# Refining a minibinder against a TIGR00725 family protein

The surface this binder covers is a largely hydrophobic patch on a TIGR00725 family protein from Deferribacterales, where strands and helices lie side by side, bordered by loops and the N-terminus. The binder, 75 residues long, lays two helices across it.

Target sequence, possibly one domain of the full protein: MKSVSVIGTAKFDSHLCFVAETVGSILAKKGFAIISGGLGGIMEYAFKGAKKENGLTIGIIPSYNKSEANKYCDIVIPSGMGHARNILVVSSGDIVVSVGGEYGTTSEIAIALKLNKHVISYKSPINHENNFMDVDTFINKIKGLL

Starting binder sequence: NDDERELERLMRELQEKAERMRRILDELENFPFFDDGGDEEDEEEAERLEDEVEEAAPEVAEAIDRLAEAYARMQ

Every structure and effect described here is computed rather than measured.

At the start, binder helix 1 rests against target Ile77, Met81, Ile87 and Leu88. Helix 2 runs from a salt bridge with target Lys114, past Leu115, Ser92 and Ile58, to Met1, Leu56 and Ile75. In each round, a script makes one or two substitutions in the parent, the best design so far.

## Round 1: V60L + D65F

The V60L + D65F variant is predicted to bind about as well as the parent. In helix 2, Leu60 meets target Ser91 where valine met Leu88. Phe65 gives up aspartate's hydrogen bond to the backbone of target Met1 and lies against Ile35 and Ile58. The pose shifts, and helix 1 loses contact with target Ile77 while finding other partners. Gains and losses may cancel, and the parent stays.

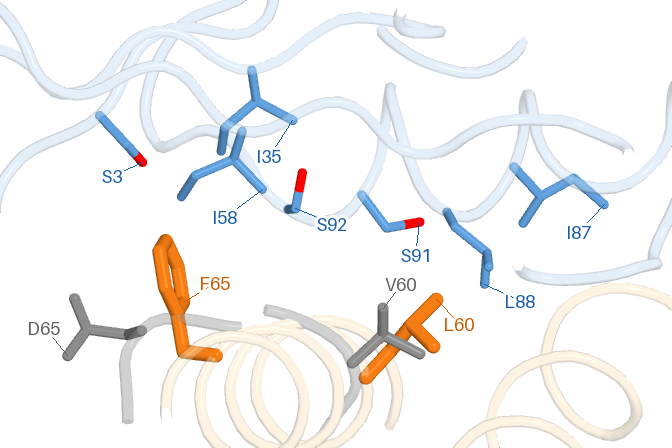
V60L + D65F near target Ile35, Ile58, Leu88 and Ser91, with old side chains in gray, new ones in orange and target residues in blue. The close-ups each come from a single predicted structure, whose polar contacts are dashed; the text counts only contacts that most of the models share.

## Round 2: M11L

Grafting M11L onto the parent improves its predicted grip on the target. Met11, in helix 1, lay against target Ile77; the shorter, branched leucine meets Ser79 in a shifted pose. Binder Leu7 takes over Ile77, Leu14 moves to Met81, and Gln15 hydrogen-bonds to the backbone of target Gly80, although helix 1 loses contacts with Leu88. The benefit may come from this reseating more than from leucine itself. M11L is carried forward.

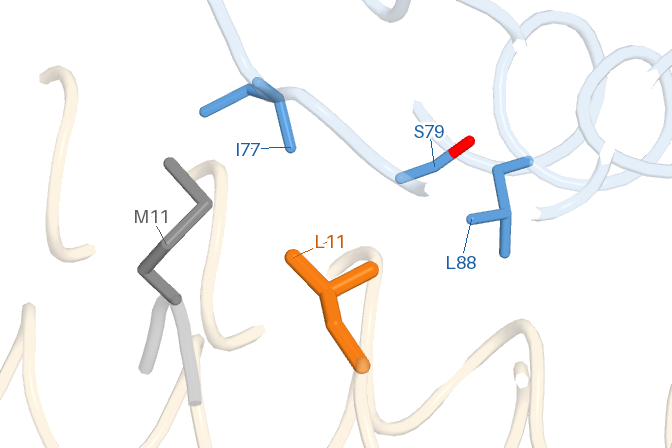
M11L near target Ile77, Ser79 and Leu88, with the old binder laid onto the new pose.

## Round 3: A18I

With A18I in place, the binder is expected to outperform the parent. Ala18, in helix 1, only grazed target Met81, whereas isoleucine reaches Ser79 and Leu88, plausibly filling space that a methyl group left open. The pose moves again: binder Leu14 returns to target Ile77 and Met21 settles on Met81 and Leu88, while the contacts gained in round 2 disappear. This variant becomes the parent.

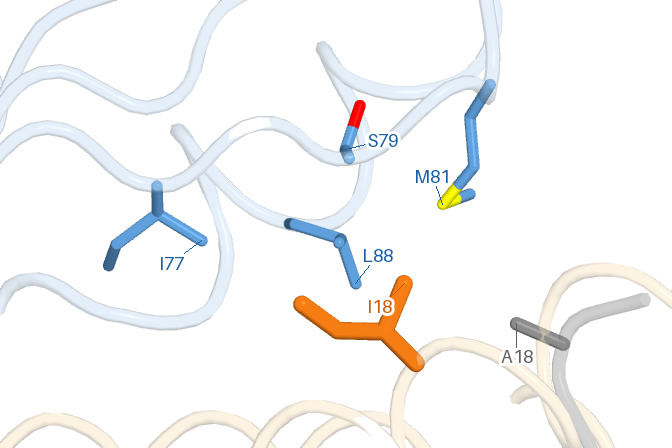
A18I near target Ser79, Met81 and Leu88, with the old binder laid onto the new pose.

## Round 4: I64P + E69W

The I64P + E69W variant is predicted to be far less able to bind, and no reliable pose emerges. In the parent's helix 2, Ile64 sits on target Ile58, Ile60 and Ile77, and Glu69 hydrogen-bonds to the Met1 backbone. Proline disrupts helices, and tryptophan is bulky and lacks glutamate's carboxylate. Either could be responsible, and both are dropped.

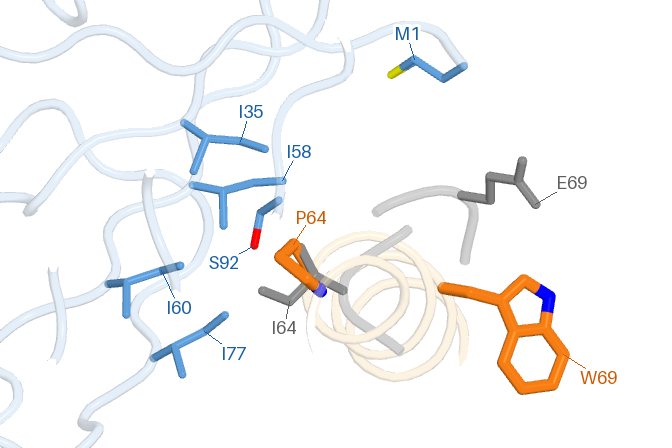
I64P + E69W near target Met1, Ile58, Ile60 and Ile77.

## Round 5: Q15I

Introducing Q15I loosens the parent's modelled grip. Gln15, in helix 1, only brushes target Pro78, and isoleucine finds no lasting partner. So small a change in contacts explains little, though a flexible polar side chain may better suit this edge of the interface. Glutamine stays.

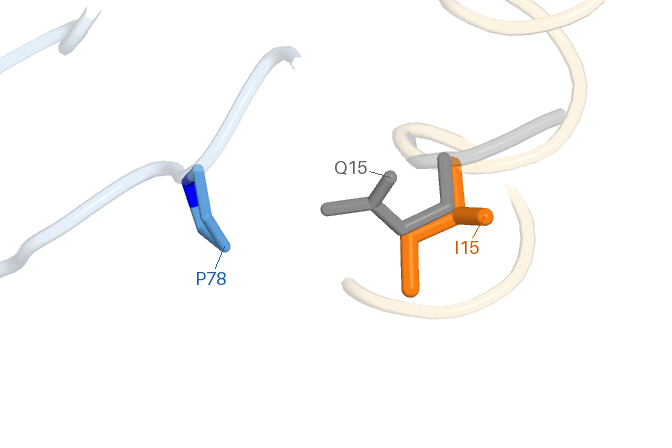
Q15I beside target Pro78.

## Round 6: A61Y

With A61Y in place, the binder falls far short of the parent in the prediction. Ala61, in helix 2, fits against target Ser92, and the tyrosine variant cannot be placed on the target with confidence. The helix probably passes too close here to admit an aromatic ring. Alanine is retained.

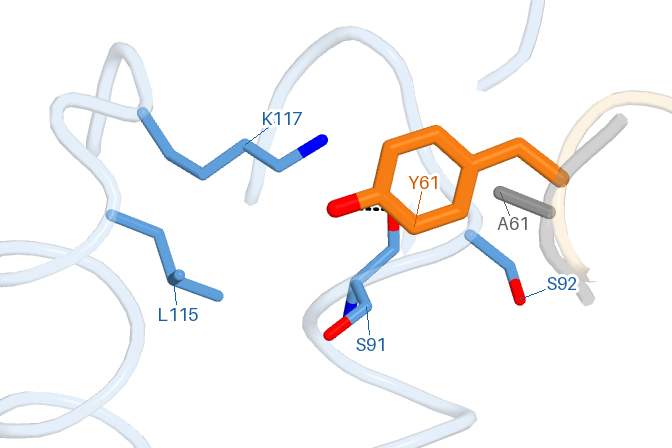
A61Y near target Ser91, Ser92 and Leu115.

## Round 7: M21L

The M21L variant is expected to bind less well than the parent. Both side chains reach from helix 1 to target Met81 and Leu88, so the contacts do not account for the loss. Unbranched methionine may simply mold to this site more easily, and it stays.

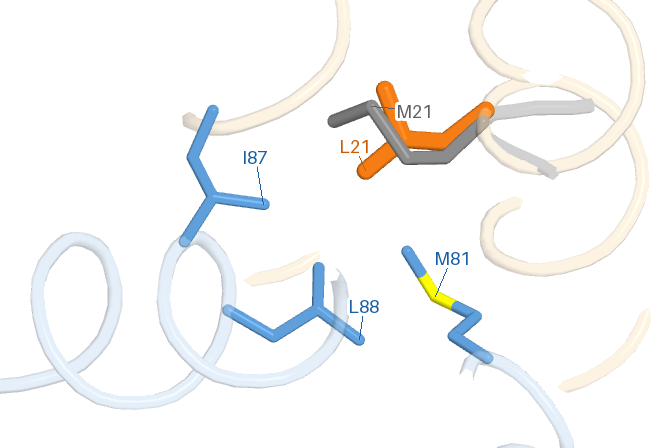
M21L near target Met81, Ile87 and Leu88.

## Round 8: L11Y

Adding L11Y greatly improves the predicted grip. By now binder Leu11 has no stable contact with the target. Tyrosine reaches Lys66, Val76 and Pro78, though only lightly, and binder Gln15 gains a hydrogen bond to the Pro78 backbone. The longer side chain may help steady helix 1, but these modest contacts do not fully explain so large a gain. L11Y joins the parent.

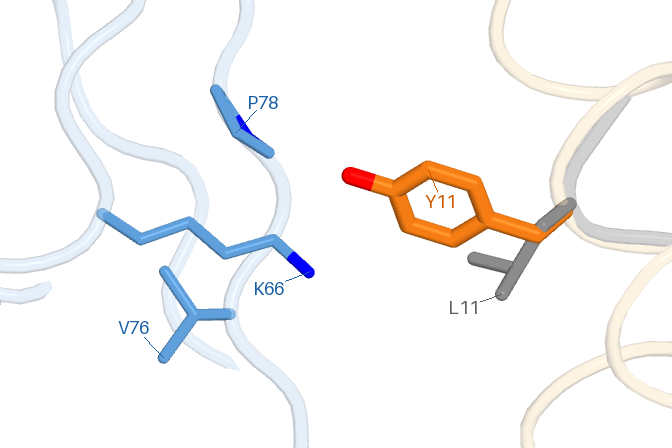
L11Y near target Lys66, Val76 and Pro78.

## Round 9: I64V

With I64V in place, the binder roughly matches the parent's predicted binding. Valine, one carbon shorter, keeps target Ile58, loses Ile60 and Ile77, and picks up Ser92. Binder Leu25 also gains target Ile87. This hydrophobic site appears to tolerate a small trim, but the parent keeps isoleucine.

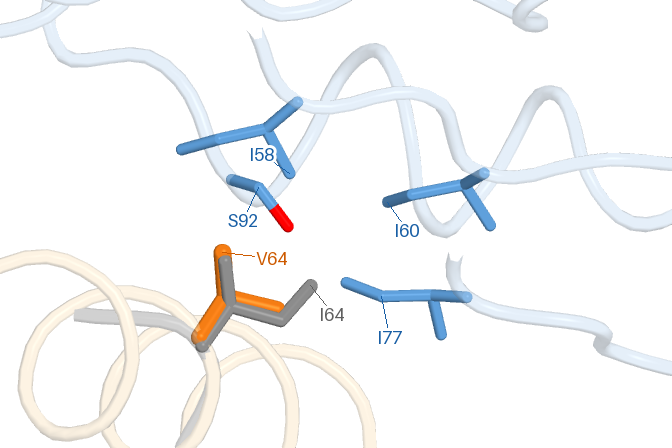
I64V among target Ile58, Ile60, Ile77 and Ser92.

## Round 10: Y11F + R22M

The Y11F + R22M variant is predicted to be much less able to bind. In helix 1, Arg22 hydrogen-bonds to target Tyr64 and the Ser79 backbone while lying against Tyr64, Gly80 and Met81. Methionine keeps only the Met81 contact. Phe11, lacking tyrosine's hydroxyl, grazes target Ile75 and Val76, and binder Gln15 loses its bond to Pro78. Lost hydrogen bonds are a likely cause, but the blame cannot be assigned to one substitution. Neither is kept.

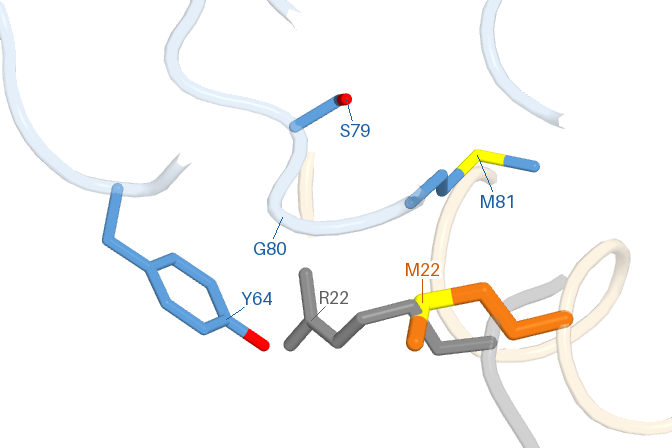
R22M near target Tyr64, Ser79, Gly80 and Met81.

## Round 11: D65H

Grafting D65H onto the parent leaves its modelled grip essentially unchanged. Binder Asp65 now scarcely reaches target Met1, while histidine hydrogen-bonds to Ser3 and the Ser92 backbone. The new bonds bring no clear advantage, perhaps because they only replace bonds to water. The parent is unchanged.

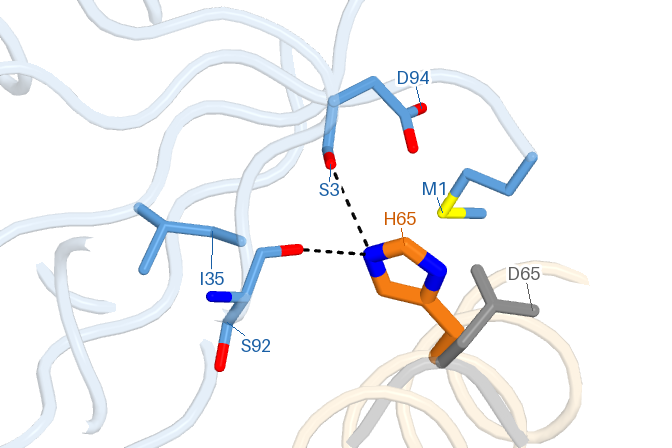
D65H near target Met1, Ser3 and Ser92.

## Round 12: E54Y + D65L

With E54Y + D65L in place, the binder is expected to outperform the parent. In helix 2, Glu54 made only glancing contact with target Lys114. Tyrosine lies against Ile87, Lys114 and Leu115, a surface suited to a ring because even lysine has a long nonpolar stem. Leu65 trades aspartate's faint contact with target Met1 for light ones with Ser3, Ile35 and Ser92. Tyr54 has the more substantial contacts, but neither substitution is tested alone. Both are carried forward.

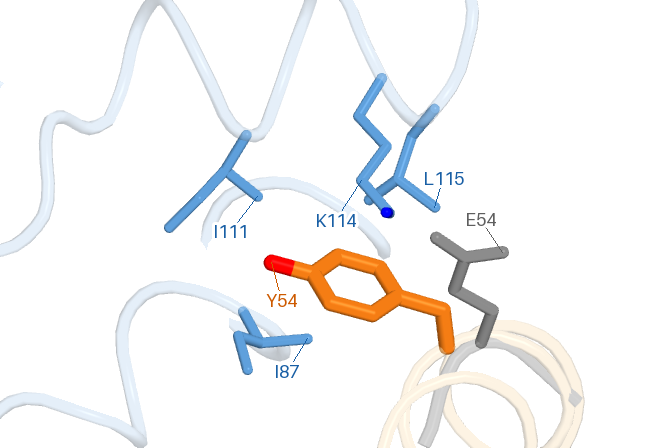
E54Y near target Ile87, Lys114 and Leu115.

## Round 13: A57M + Y71Q

The A57M + Y71Q variant is predicted to bind far less well. In helix 2, Ala57 skims target Ile87, Leu88 and Ser91, while methionine presses on Ile87, Ser91 and Leu115. Tyr71 covers target Leu56, Asp74 and Ile75, of which glutamine retains only Ile75. On the other helix, Arg22 loses its hydrogen bond to target Ser79 and its packing against Tyr64 and Gly80. Crowding at 57, loss of the ring at 71, or both may unseat the binder. The pair is discarded.

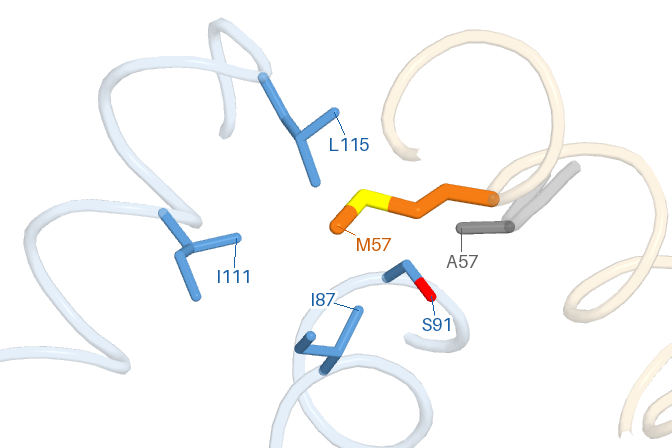
A57M near target Ile87, Ser91 and Leu115.

## Round 14: V53Q

Introducing V53Q leaves the predicted grip about the same. Glutamine, in helix 2, makes fuller contact with target Ile87 than valine did, and binder Ala57 also closes on Ile87. However, binder Met21 loses target Leu88, which may offset the gain. Valine stays.

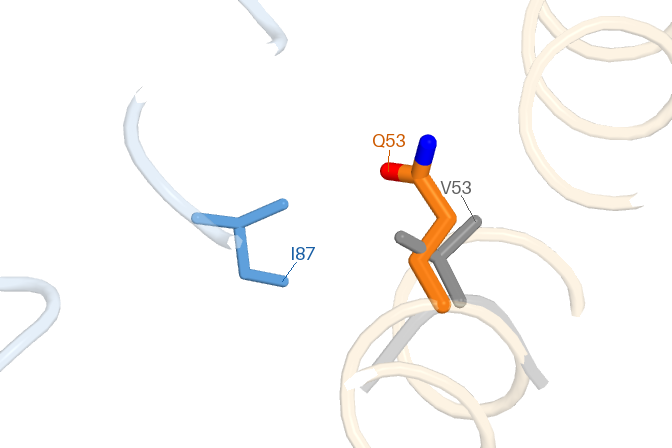
V53Q beside target Ile87.

## Round 15: G38S + V53Q

With G38S + V53Q in place, the binder is again expected to match the parent. Position 38 lies in a binder loop, where neither glycine nor serine holds a contact with the target. Gln53 this time only brushes target Ile87, as valine does, so its closer approach in round 14 looks marginal. Neither substitution is adopted.

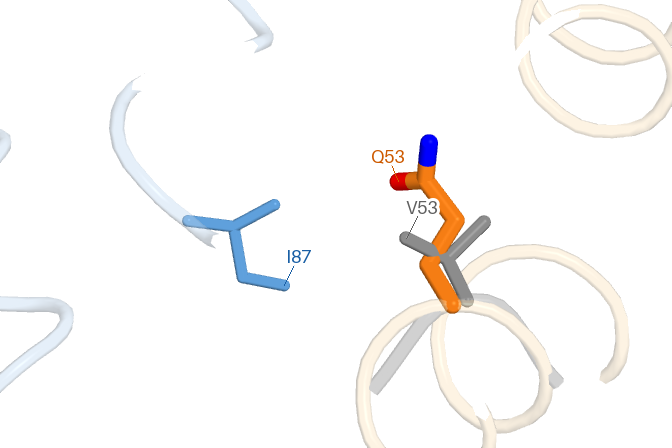
V53Q, made together with G38S, beside target Ile87.

## Round 16: L25V

The L25V variant is predicted to be about as able to bind as the parent. Leu25, in helix 1, touches target Met81 and Ala84, and the shorter valine keeps only Ala84. The loss may matter little because binder Ile18, Met21 and Arg22 also cover Met81. Leucine is retained.

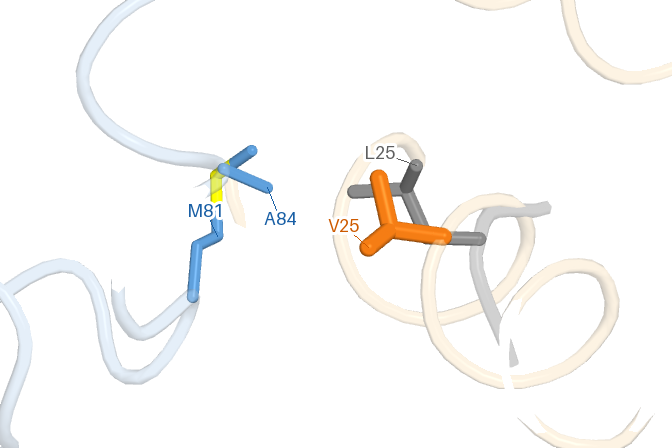
L25V near target Met81 and Ala84.

## Round 17: L65Y

Grafting L65Y onto the parent makes no real difference to its computed grip. Tyrosine exchanges leucine's light contacts with target Ser3, Ile35 and Ser92 for packing against Met1. Binder Tyr11 draws closer to target Pro78, while Ala61 loses Ser91 and Ala68 loses Ile58. As in round 11, position 65 appears permissive. Leucine stays.

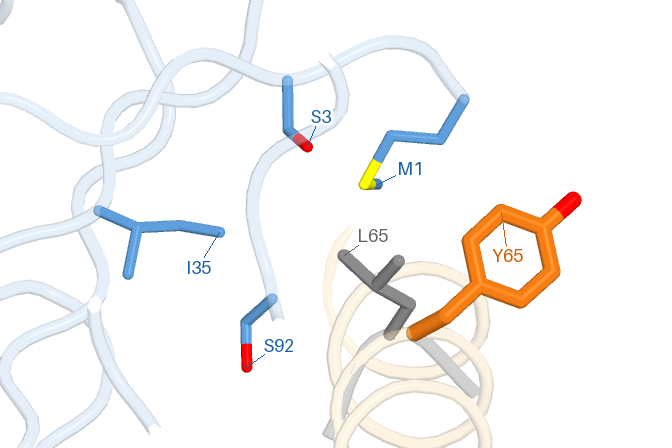
L65Y near target Met1, Ser3, Ile35 and Ser92.

## The resulting design

The best design is the parent established in round 12, which differs from the start by M11Y + A18I + E54Y + D65L. It is predicted to bind far better than the starting binder, and its interface is modelled with confidence.

Final binder sequence: NDDERELERLYRELQEKIERMRRILDELENFPFFDDGGDEEDEEEAERLEDEVYEAAPEVAEAILRLAEAYARMQ

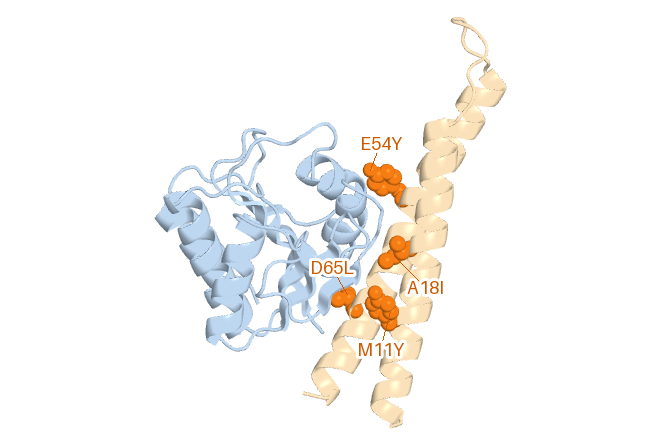
The final complex, with the target in pale blue, the binder in pale orange and the side chains that differ from the start as orange spheres.

## What this target wants from a binder

Along helix 1, the predictions favor a hydrophobic core with polar anchors beside it. Binder Leu14 covers target Ile77, while isoleucine rather than alanine at 18 and methionine rather than leucine at 21 cover Met81 and Leu88. Tyrosine is favored at binder position 11 despite its light contacts. Binder Gln15 and Arg22 supply hydrogen bonds to target Pro78, Ser79 and Tyr64, although arginine's contribution is never isolated.

Along helix 2, they favor a small residue at 61 against target Ser92 and an aliphatic one, isoleucine or valine, at 64 over the target's isoleucine-rich strands. The best design flanks these with Tyr54 on target Ile87, Lys114 and Leu115, and Tyr71 on Leu56, Asp74 and Ile75, while Glu69 bonds to the Met1 backbone. Evidence for these three comes only from paired substitutions. Binder positions 25, 38, 53 and 65 tolerate the alternatives tried.

The predictions argue against an aromatic ring at 61 and isoleucine at 15. They also disfavor three combinations: proline at 64 with tryptophan at 69, phenylalanine at 11 with methionine at 22, and methionine at 57 with glutamine at 71. Filling open hydrophobic space tends to be favored, provided the tight spots stay uncrowded and the hydrogen bonds from helix 1 remain intact.